The starting design was an antibody Fv that sat against a largely helical face of large ribosomal subunit protein uL11 from Rhabditida. Its structure, its variants and all their outcomes were computed, with no affinity measurements behind them.

Target: MSKLVLNNVVSVKHNGDLTVEQVINIARQMRPRSMAKKLEGTVKEILGTAQSVGCTVNGQHPHDIVDAIRSGDIVIPED

Starting design: VH: EVQLVESGAEVKKPGSSVKVSCMASGGTSSFITYSWVRQAPGQGLEWMGGIILNFRKANYAQKFQGRVTITADASTSTVYMELSSLRSEDTAVYYCARESFNITPDSVDDDRYVWGQGTTVTVSS VL: QSALTQPASLSGSPGQSITISCSGSSSGNVSFDGVSWYQQHPGKAPKLIIYDVSKRPSGVSDRLSGSKSGTTASLTISGLQAEDEADYYCSSFDGLLQEVFGGGTKLTVL

Predicted starting complex, target first:
């Protein structure tokens, strides 16, 4: 059963947790379809979606990651 | 390689509902989205909605809002599209399509975008 | 009233090059950096041939190329062959998941 597998495997579809680096990598690939002017904006789009469904990023609530980006505690590359 | 296999053809009466399934085989861990796209006889492609599988977050074209529901079962790698209140103009081939994105730079990725074979839904009285 | 306009049909002779256009009509598309092209033979599912304007998936012939200028994307097929006879659709995205298709172009190889 997939629930038991989730206890032993770390992946987006199993644990619902992402790292900031994984989000950045996804954002780079989605950059062409994003209306945001910078990679940071695309990252925030993904974080907003993750927040709406209760996924965590770096083990934290996505809103906390967005706040850290705004404060400069987490720096998103230009590209 | 990823392959998408859709459920079989359906003949439906007006006012009923249809639920089409799309099962993926193959593929690796990825960030995945699915789209449902239909094509009426002799007409072009029409996007109905999609789902981000990792988040189970669905989004719908405004035209279909309220009539279409897209869901996923990660344990069986299957996505579903249900269209309610069917009318004759809903007669079409219904395609699923899967897009994958690398989670990490070292991920072995599948084909970027793969289509199912299509499910013919005929709505007639 | 697709947000993306394509010519309904085009034709060319074997060996020629042909270009299929895909233009934004009005409205909210700021950038065409995410334009995709799909090829569809009769009775078959569409197949992705170009994504992100100009990138080819693995296995797609280098005779097919994509470009854009402003809000017009172009698919160019060089060295036309009988197998290129198909319907061609462009698409773009309005956000991470929202997709819009052009009306399609029927390409005939004479």
């Amino acid at each position: 059963m997939s629930k038991l597998v989730l206890n032993n495997v770390v992946s987006v579809k199993h644990n619902g947790d992402l790292t900031v680096e994984q989000v950045i990598n996804i954002a780079r690939q989605m950059r062409p379809r994003s209306m945001a002017k910078k990679l940071e904006g695309t990252v925030k789009e993904i974080l907003g979606t993750a927040q709406s469904v209760g996924c965590t990023v770096n083990g934290q609530h996505p809103h906390d990651i967005v706040d850290a980006i705004r404060s400069g505690d987490i720096v998103i590359p230009e590209d | 390689e990823v392959q998408l296999v859709e459920s079989g053809a359906e003949v439906k009466k007006p006012g009923s509902s249809v639920k089409v399934s799309c099962m993926a085989s193959g593929g690796t861990s990825s960030f995945i989205t699915y789209s449902w796209v239909r094509q009426a006889p002799g007409q072009g492609l029409e996007w109905m909605g999609g789902i981000i599988l990792n988040f189970r977050k669905a989004n719908y074209a405004q035209k279909f809002q309220g009539r279409v529901t897209i869901t996923a079962d990660a344990s069986t790698s299957t996505v579903y599209m249900e269209l309610s209140s069917l009318r004759s103009e809903d007669t079409a081939v219904y395609y699923c399509a899967r897009e994958s994105f690398n989670i990490t730079p070292d991920s072995v990725d599948d084909d970027r975008y793969v289509w199912g074979q299509g499910t013919t839904v005929t709505v007639s009285s | 009233q697709s947000a993306l306009t394509q010519p309904a049909s085009l034709s060319g002779s074997p060996g020629q090059s042909i270009t299929i256009s895909c233009s934004g009509s009005s409205s909210g598309n700021v950038s065409f950096d995410g334009v995709s092209w799909y090829q569809q033979h009769p009775g078959k599912a569409p197949k992705l041939i170009i994504y992100d304007v100009s990138k080819r998936p693995s296995g797609v012939s280098d005779r097919l190329s994509g470009s854009k200028s402003g809000t017009t994307a172009s698919l160019t097929i060089s060295g036309l062959q009988a197998e290129d006879e198909a319907d061609y659709y462009c698409s773009s995205f309005d956000g991470l998941l929202q997709e819009v298709f052009g009306g399609g172009t029927k390409l005939t190889v004479l």

Antibody residues are marked HC (heavy chain) or LC (light chain) and numbered sequentially along each chain. HC Phe55 lay in a mostly hydrophobic patch on the target, while HC Phe31, HC Phe101 and LC Leu96 gathered around target Met30. HC Glu99 formed a salt bridge with target Arg33, and the light chain cradled the neighboring Pro32. Each design was compared with the current lead, the best design up to that point.

The first design changed LC phenylalanine 93 to tyrosine in CDR-L3, where the ring rested against target Arg33. The mutation was computed to be neutral and was not kept. Tyrosine made the same contact, so its hydroxyl apparently added little.

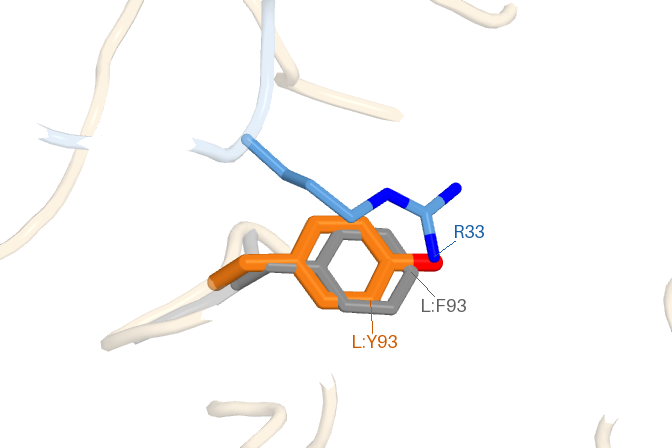
LC phenylalanine 93 to tyrosine, with the old side chain in gray, the new one in orange and target Arg33 in blue. The close-ups each come from a single predicted structure, whose polar contacts are dashed; the text goes by what most predictions agree on, which may be fewer bonds.

In CDR-H2, HC phenylalanine 55 to methionine replaced the ring that touched target Leu18, Ile46, Thr49, Ala50, Val53 and Cys55. This was computed to be unfavorable. The variant could not be placed reliably, but a slender, flexible chain may cover so wide a patch less well than a ring.

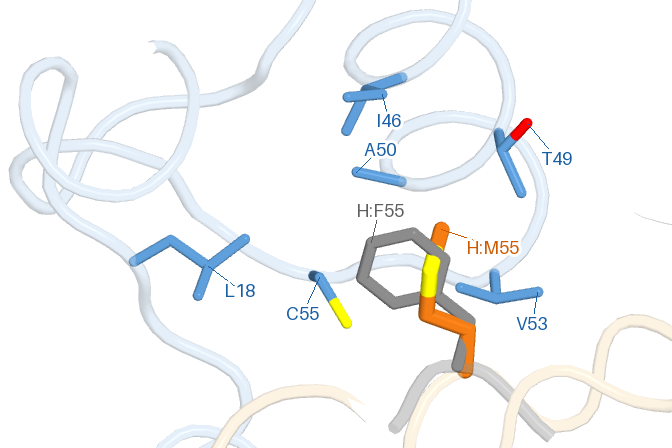
HC phenylalanine 55 to methionine, laid onto the earlier pose beside target Leu18, Ile46, Thr49, Ala50, Val53 and Cys55.

Mutating LC phenylalanine 93 to leucine put a branched side chain in place of the ring beside target Arg33. The computed effect was unfavorable, and no dependable pose emerged. Since tyrosine had been tolerated, the position probably needed a flat aromatic face against the arginine.

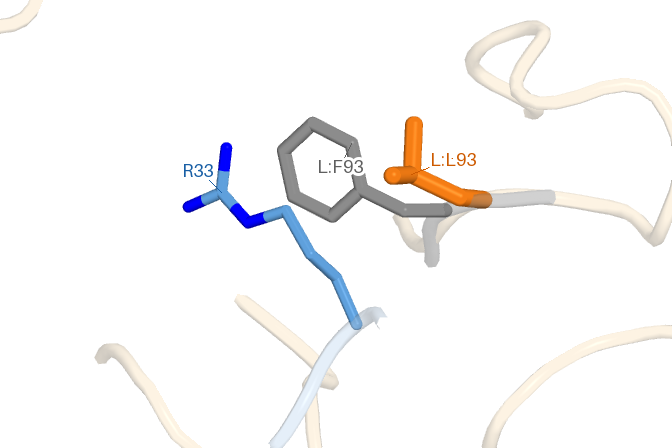
LC phenylalanine 93 to leucine, laid onto the earlier pose beside target Arg33.

Next came LC glycine 34 to phenylalanine, at a CDR-L1 residue whose backbone hydrogen-bonded to that of target Pro32. It was computed to be unfavorable. The pose was uncertain, though a bulky ring could plausibly obstruct such a close approach between backbones.

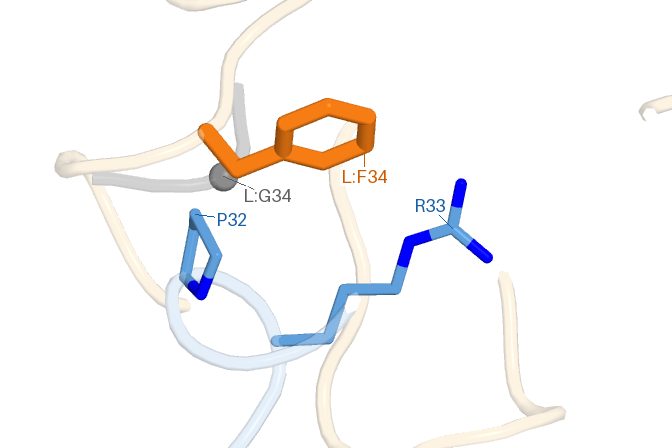
LC glycine 34 to phenylalanine, with target Pro32 and Arg33.

In the same loop, LC glycine 28 to alanine added a methyl group at a position with no persistent target contact. The computed result was neutral, and glycine stayed. Alanine likewise failed to engage the target, which probably explained the indifference.

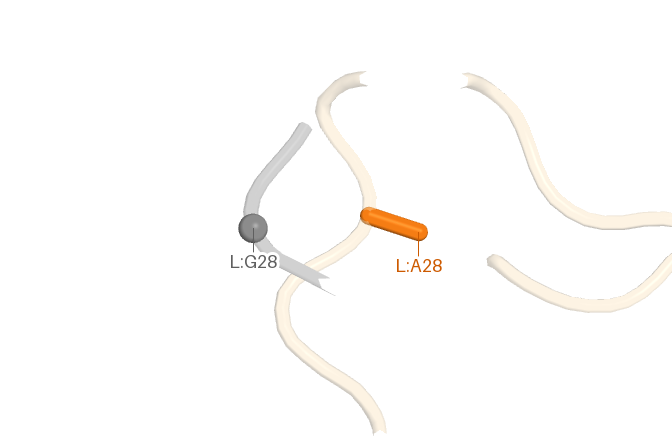
LC glycine 28 to alanine, with no target residue near enough to draw.

LC aspartate 94 to glutamate lengthened an acidic CDR-L3 side chain that had no steady hold on the target. The mutation was computed to be favorable, and this design became the current lead. Glutamate found no lasting partner either, and HC Phe31 lost its contact with target Met30, so the contacts did not explain the gain.

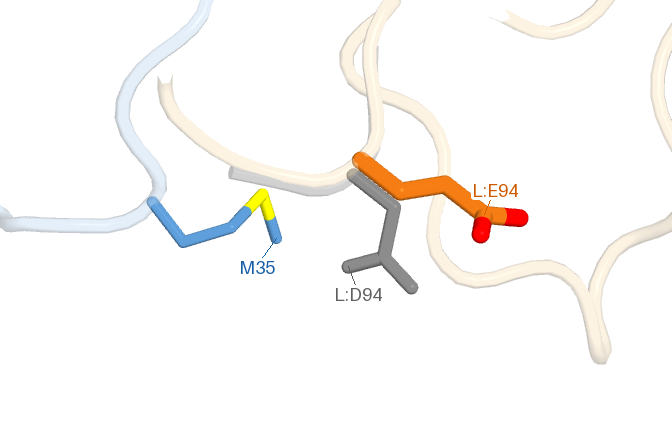
LC aspartate 94 to glutamate, with target Met35.

On that background, LC aspartate 33 to asparagine removed a charge from a CDR-L1 residue lying against target Pro32. Computed to be neutral, it was not carried forward. Asparagine preserved the contact, suggesting that shape mattered more than charge there.

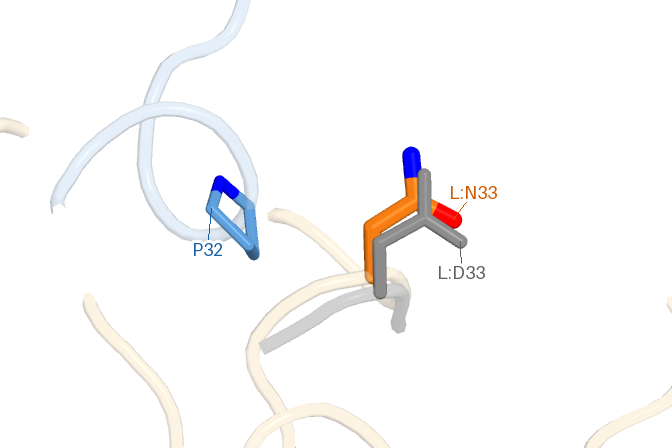
LC aspartate 33 to asparagine, with target Pro32.

In CDR-H3, HC proline 105 to tyrosine enlarged a residue that only grazed target Asn25. The computed outcome was essentially unchanged, and proline was retained. Tyrosine both packed against Asn25 and hydrogen-bonded to it, but the cost of displacing water or losing proline's rigidity may have offset those contacts.

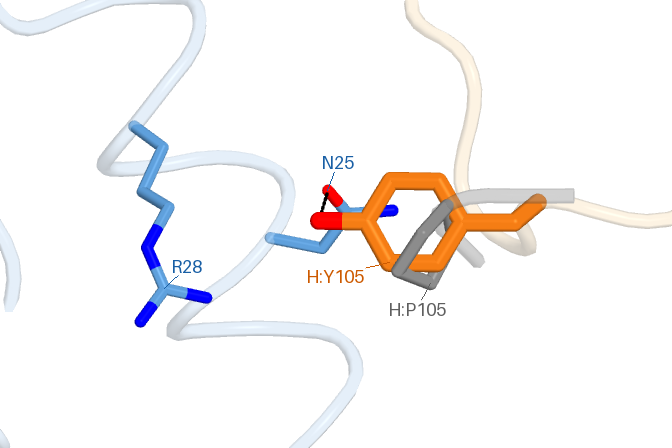
HC proline 105 to tyrosine, with target Asn25 and Arg28.

HC glutamate 99 to leucine, also in CDR-H3, replaced the salt-bridge partner of target Arg33 with a hydrocarbon side chain. This design was computed to be unfavorable. Leucine scarcely reached the arginine, the pose shifted, and both HC Phe55 and LC Leu96 lost contact with target Ile46. The charge pair therefore seemed to help position the wider interface.

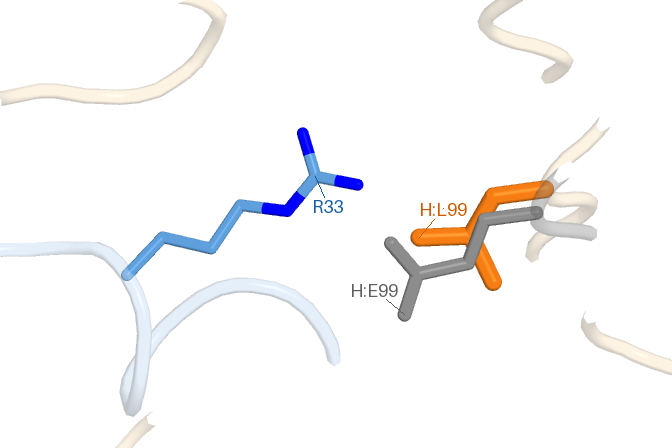
HC glutamate 99 to leucine, with target Arg33.

Further along that loop, HC asparagine 102 to leucine altered a residue whose backbone hydrogen-bonded to target Asn25 and Gln29. The exchange was computed to make no appreciable difference and was set aside. The bond to Gln29 survived, while that to Asn25 disappeared, as did a contact between HC Ile103 and target Ile26. A position acting through its backbone could perhaps accommodate some change of side chain.

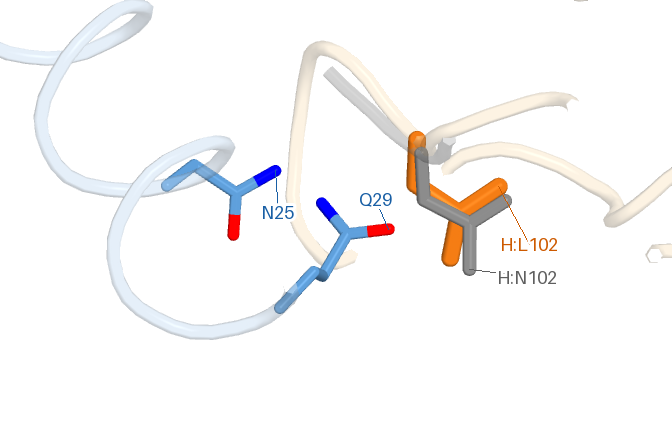
HC asparagine 102 to leucine, with the old binder laid onto the new pose beside target Asn25 and Gln29.

HC phenylalanine 55 to tryptophan brought a larger ring system to the target patch of Leu18, Ile46, Thr49, Ala50, Val53 and Cys55. The computed effect was favorable, and the mutation joined LC Glu94 in the current lead. Tryptophan kept all those contacts except Leu18, and it also touched target Gly16 and hydrogen-bonded to its backbone. Elsewhere, HC Phe31 regained target Met30 and LC Leu96 reached target Arg33, while HC Lys57 left target Thr49. Taken with the methionine result, this suggested that the patch preferred a broad aromatic surface, with the indole NH a possible bonus.

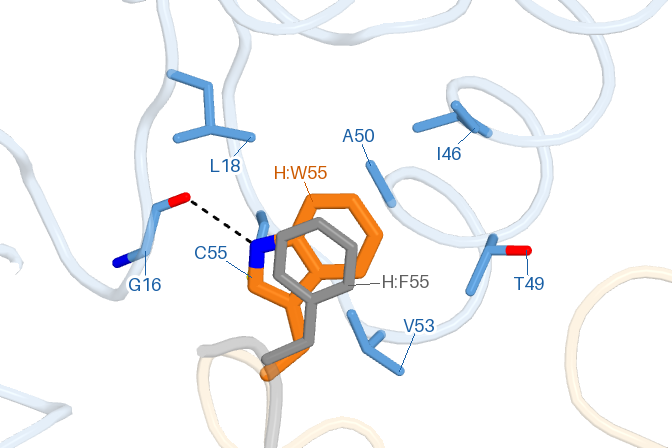
HC phenylalanine 55 to tryptophan, with the old binder laid onto the new pose beside target Gly16, Leu18, Ile46, Thr49, Ala50, Val53 and Cys55.

The following design changed LC serine 31 to asparagine in CDR-L1. In the current lead, the serine hydrogen-bonded to the backbone of target Pro32 and leaned on Arg33. The mutation was computed to be unfavorable. Asparagine bonded to the backbones of target Pro32 and Ser34 and touched Pro32 and Met35, but neither it nor LC Leu96 now packed against target Arg33. Enclosing that arginine may have been worth more than the added contacts.

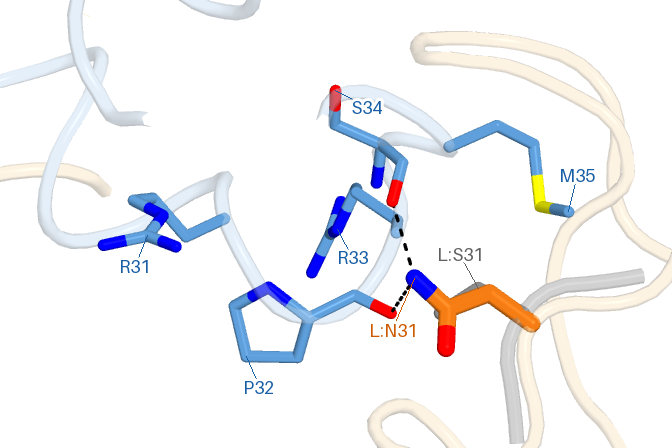
LC serine 31 to asparagine, with target Arg31, Pro32, Arg33, Ser34 and Met35.

HC asparagine 102 to proline constrained the CDR-H3 backbone where it bonded to target Asn25 and Gln29. An unfavorable outcome was computed. Both bonds persisted, yet HC Phe31 lost a contact with target Leu18, and HC Trp55 lost its packing and hydrogen bond to target Gly16. As leucine had been tolerated, the likelier cause was proline's restriction of the loop, rather than removal of the amide.

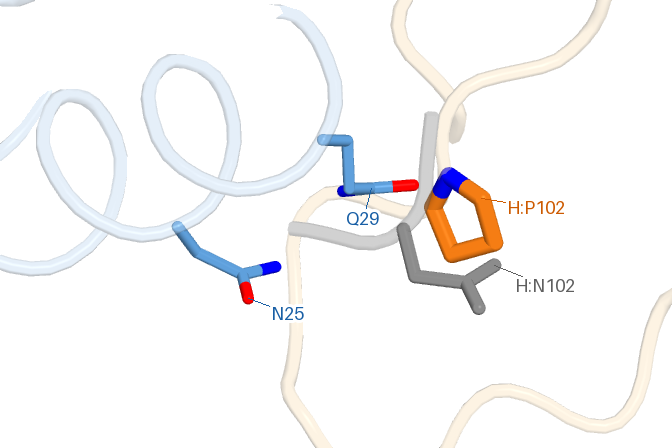
HC asparagine 102 to proline, with target Asn25 and Gln29.

At the adjacent position, HC isoleucine 103 to tyrosine replaced a side chain that rested on target Gln22 and Ile26. This was computed to be favorable, making the design the current lead. Tyrosine held both contacts and extended to target Leu18, while HC Phe31 gave up that leucine and HC Trp55 lost both its interactions with target Gly16. The longer ring probably covered this surface better, and the Gly16 bond appeared dispensable.

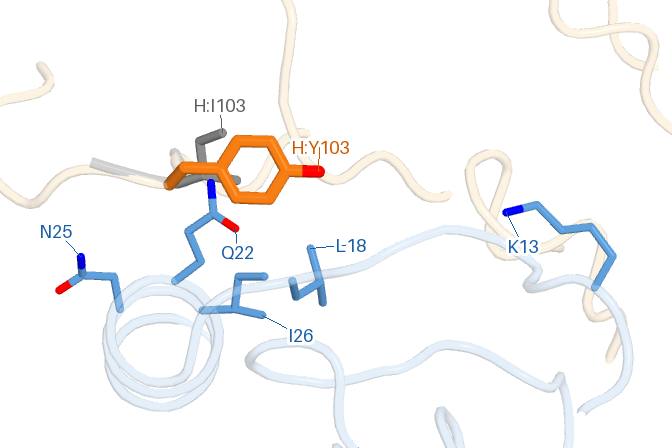
HC isoleucine 103 to tyrosine, with target Lys13, Leu18, Gln22, Asn25 and Ile26.

LC aspartate 33 to asparagine was then tried in the current lead, where the aspartate still touched target Pro32. The mutation was again computed to be neutral and was left out. The contact persisted, reinforcing the inference that this charge contributed little.

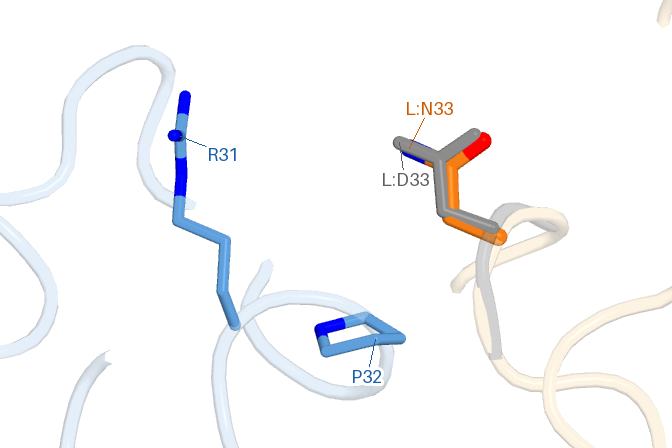
LC aspartate 33 to asparagine, with target Arg31 and Pro32.

The best design overall combined LC aspartate 94 to glutamate, HC phenylalanine 55 to tryptophan and HC isoleucine 103 to tyrosine. It was computed to be far more favorable than the start, although its interface was predicted with only moderate confidence.

Final design: VH: EVQLVESGAEVKKPGSSVKVSCMASGGTSSFITYSWVRQAPGQGLEWMGGIILNWRKANYAQKFQGRVTITADASTSTVYMELSSLRSEDTAVYYCARESFNYTPDSVDDDRYVWGQGTTVTVSS VL: QSALTQPASLSGSPGQSITISCSGSSSGNVSFDGVSWYQQHPGKAPKLIIYDVSKRPSGVSDRLSGSKSGTTASLTISGLQAEDEADYYCSSFEGLLQEVFGGGTKLTVL

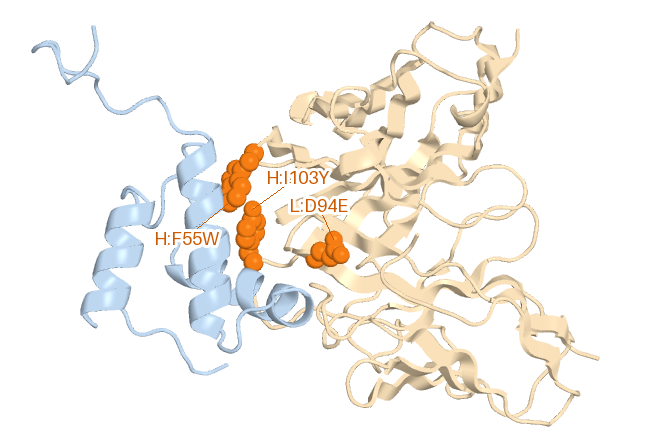
The final complex, with the target in pale blue, the binder in pale orange and the mutated side chains LC Glu94, HC Trp55 and HC Tyr103 as orange spheres.

Against this target, the predictions favored large aromatic side chains at two positions. In the final model, HC Trp55 covered target Thr49, Ala50, Val53 and Cys55 and made a backbone hydrogen bond to Asn15, while HC Tyr103 spanned target Leu18, Gln22 and Ile26. HC Phe31, HC Phe101 and LC Leu96 supplied hydrophobic packing around target Met30, though none was varied. Around target Arg33, the predictions favored an acid at HC 99, an aromatic ring at LC 93 and a small serine at LC 31, with glycine at LC 34 meeting the backbone of target Pro32. Glutamate was preferred at LC 94 for no evident structural reason.

The changes predicted to be worth avoiding were loss of the ring at HC 55 or LC 93, loss of the salt bridge, added bulk at LC 31 or LC 34, and proline at HC 102. Extra hydrogen bonds alone were no assurance of better predicted binding.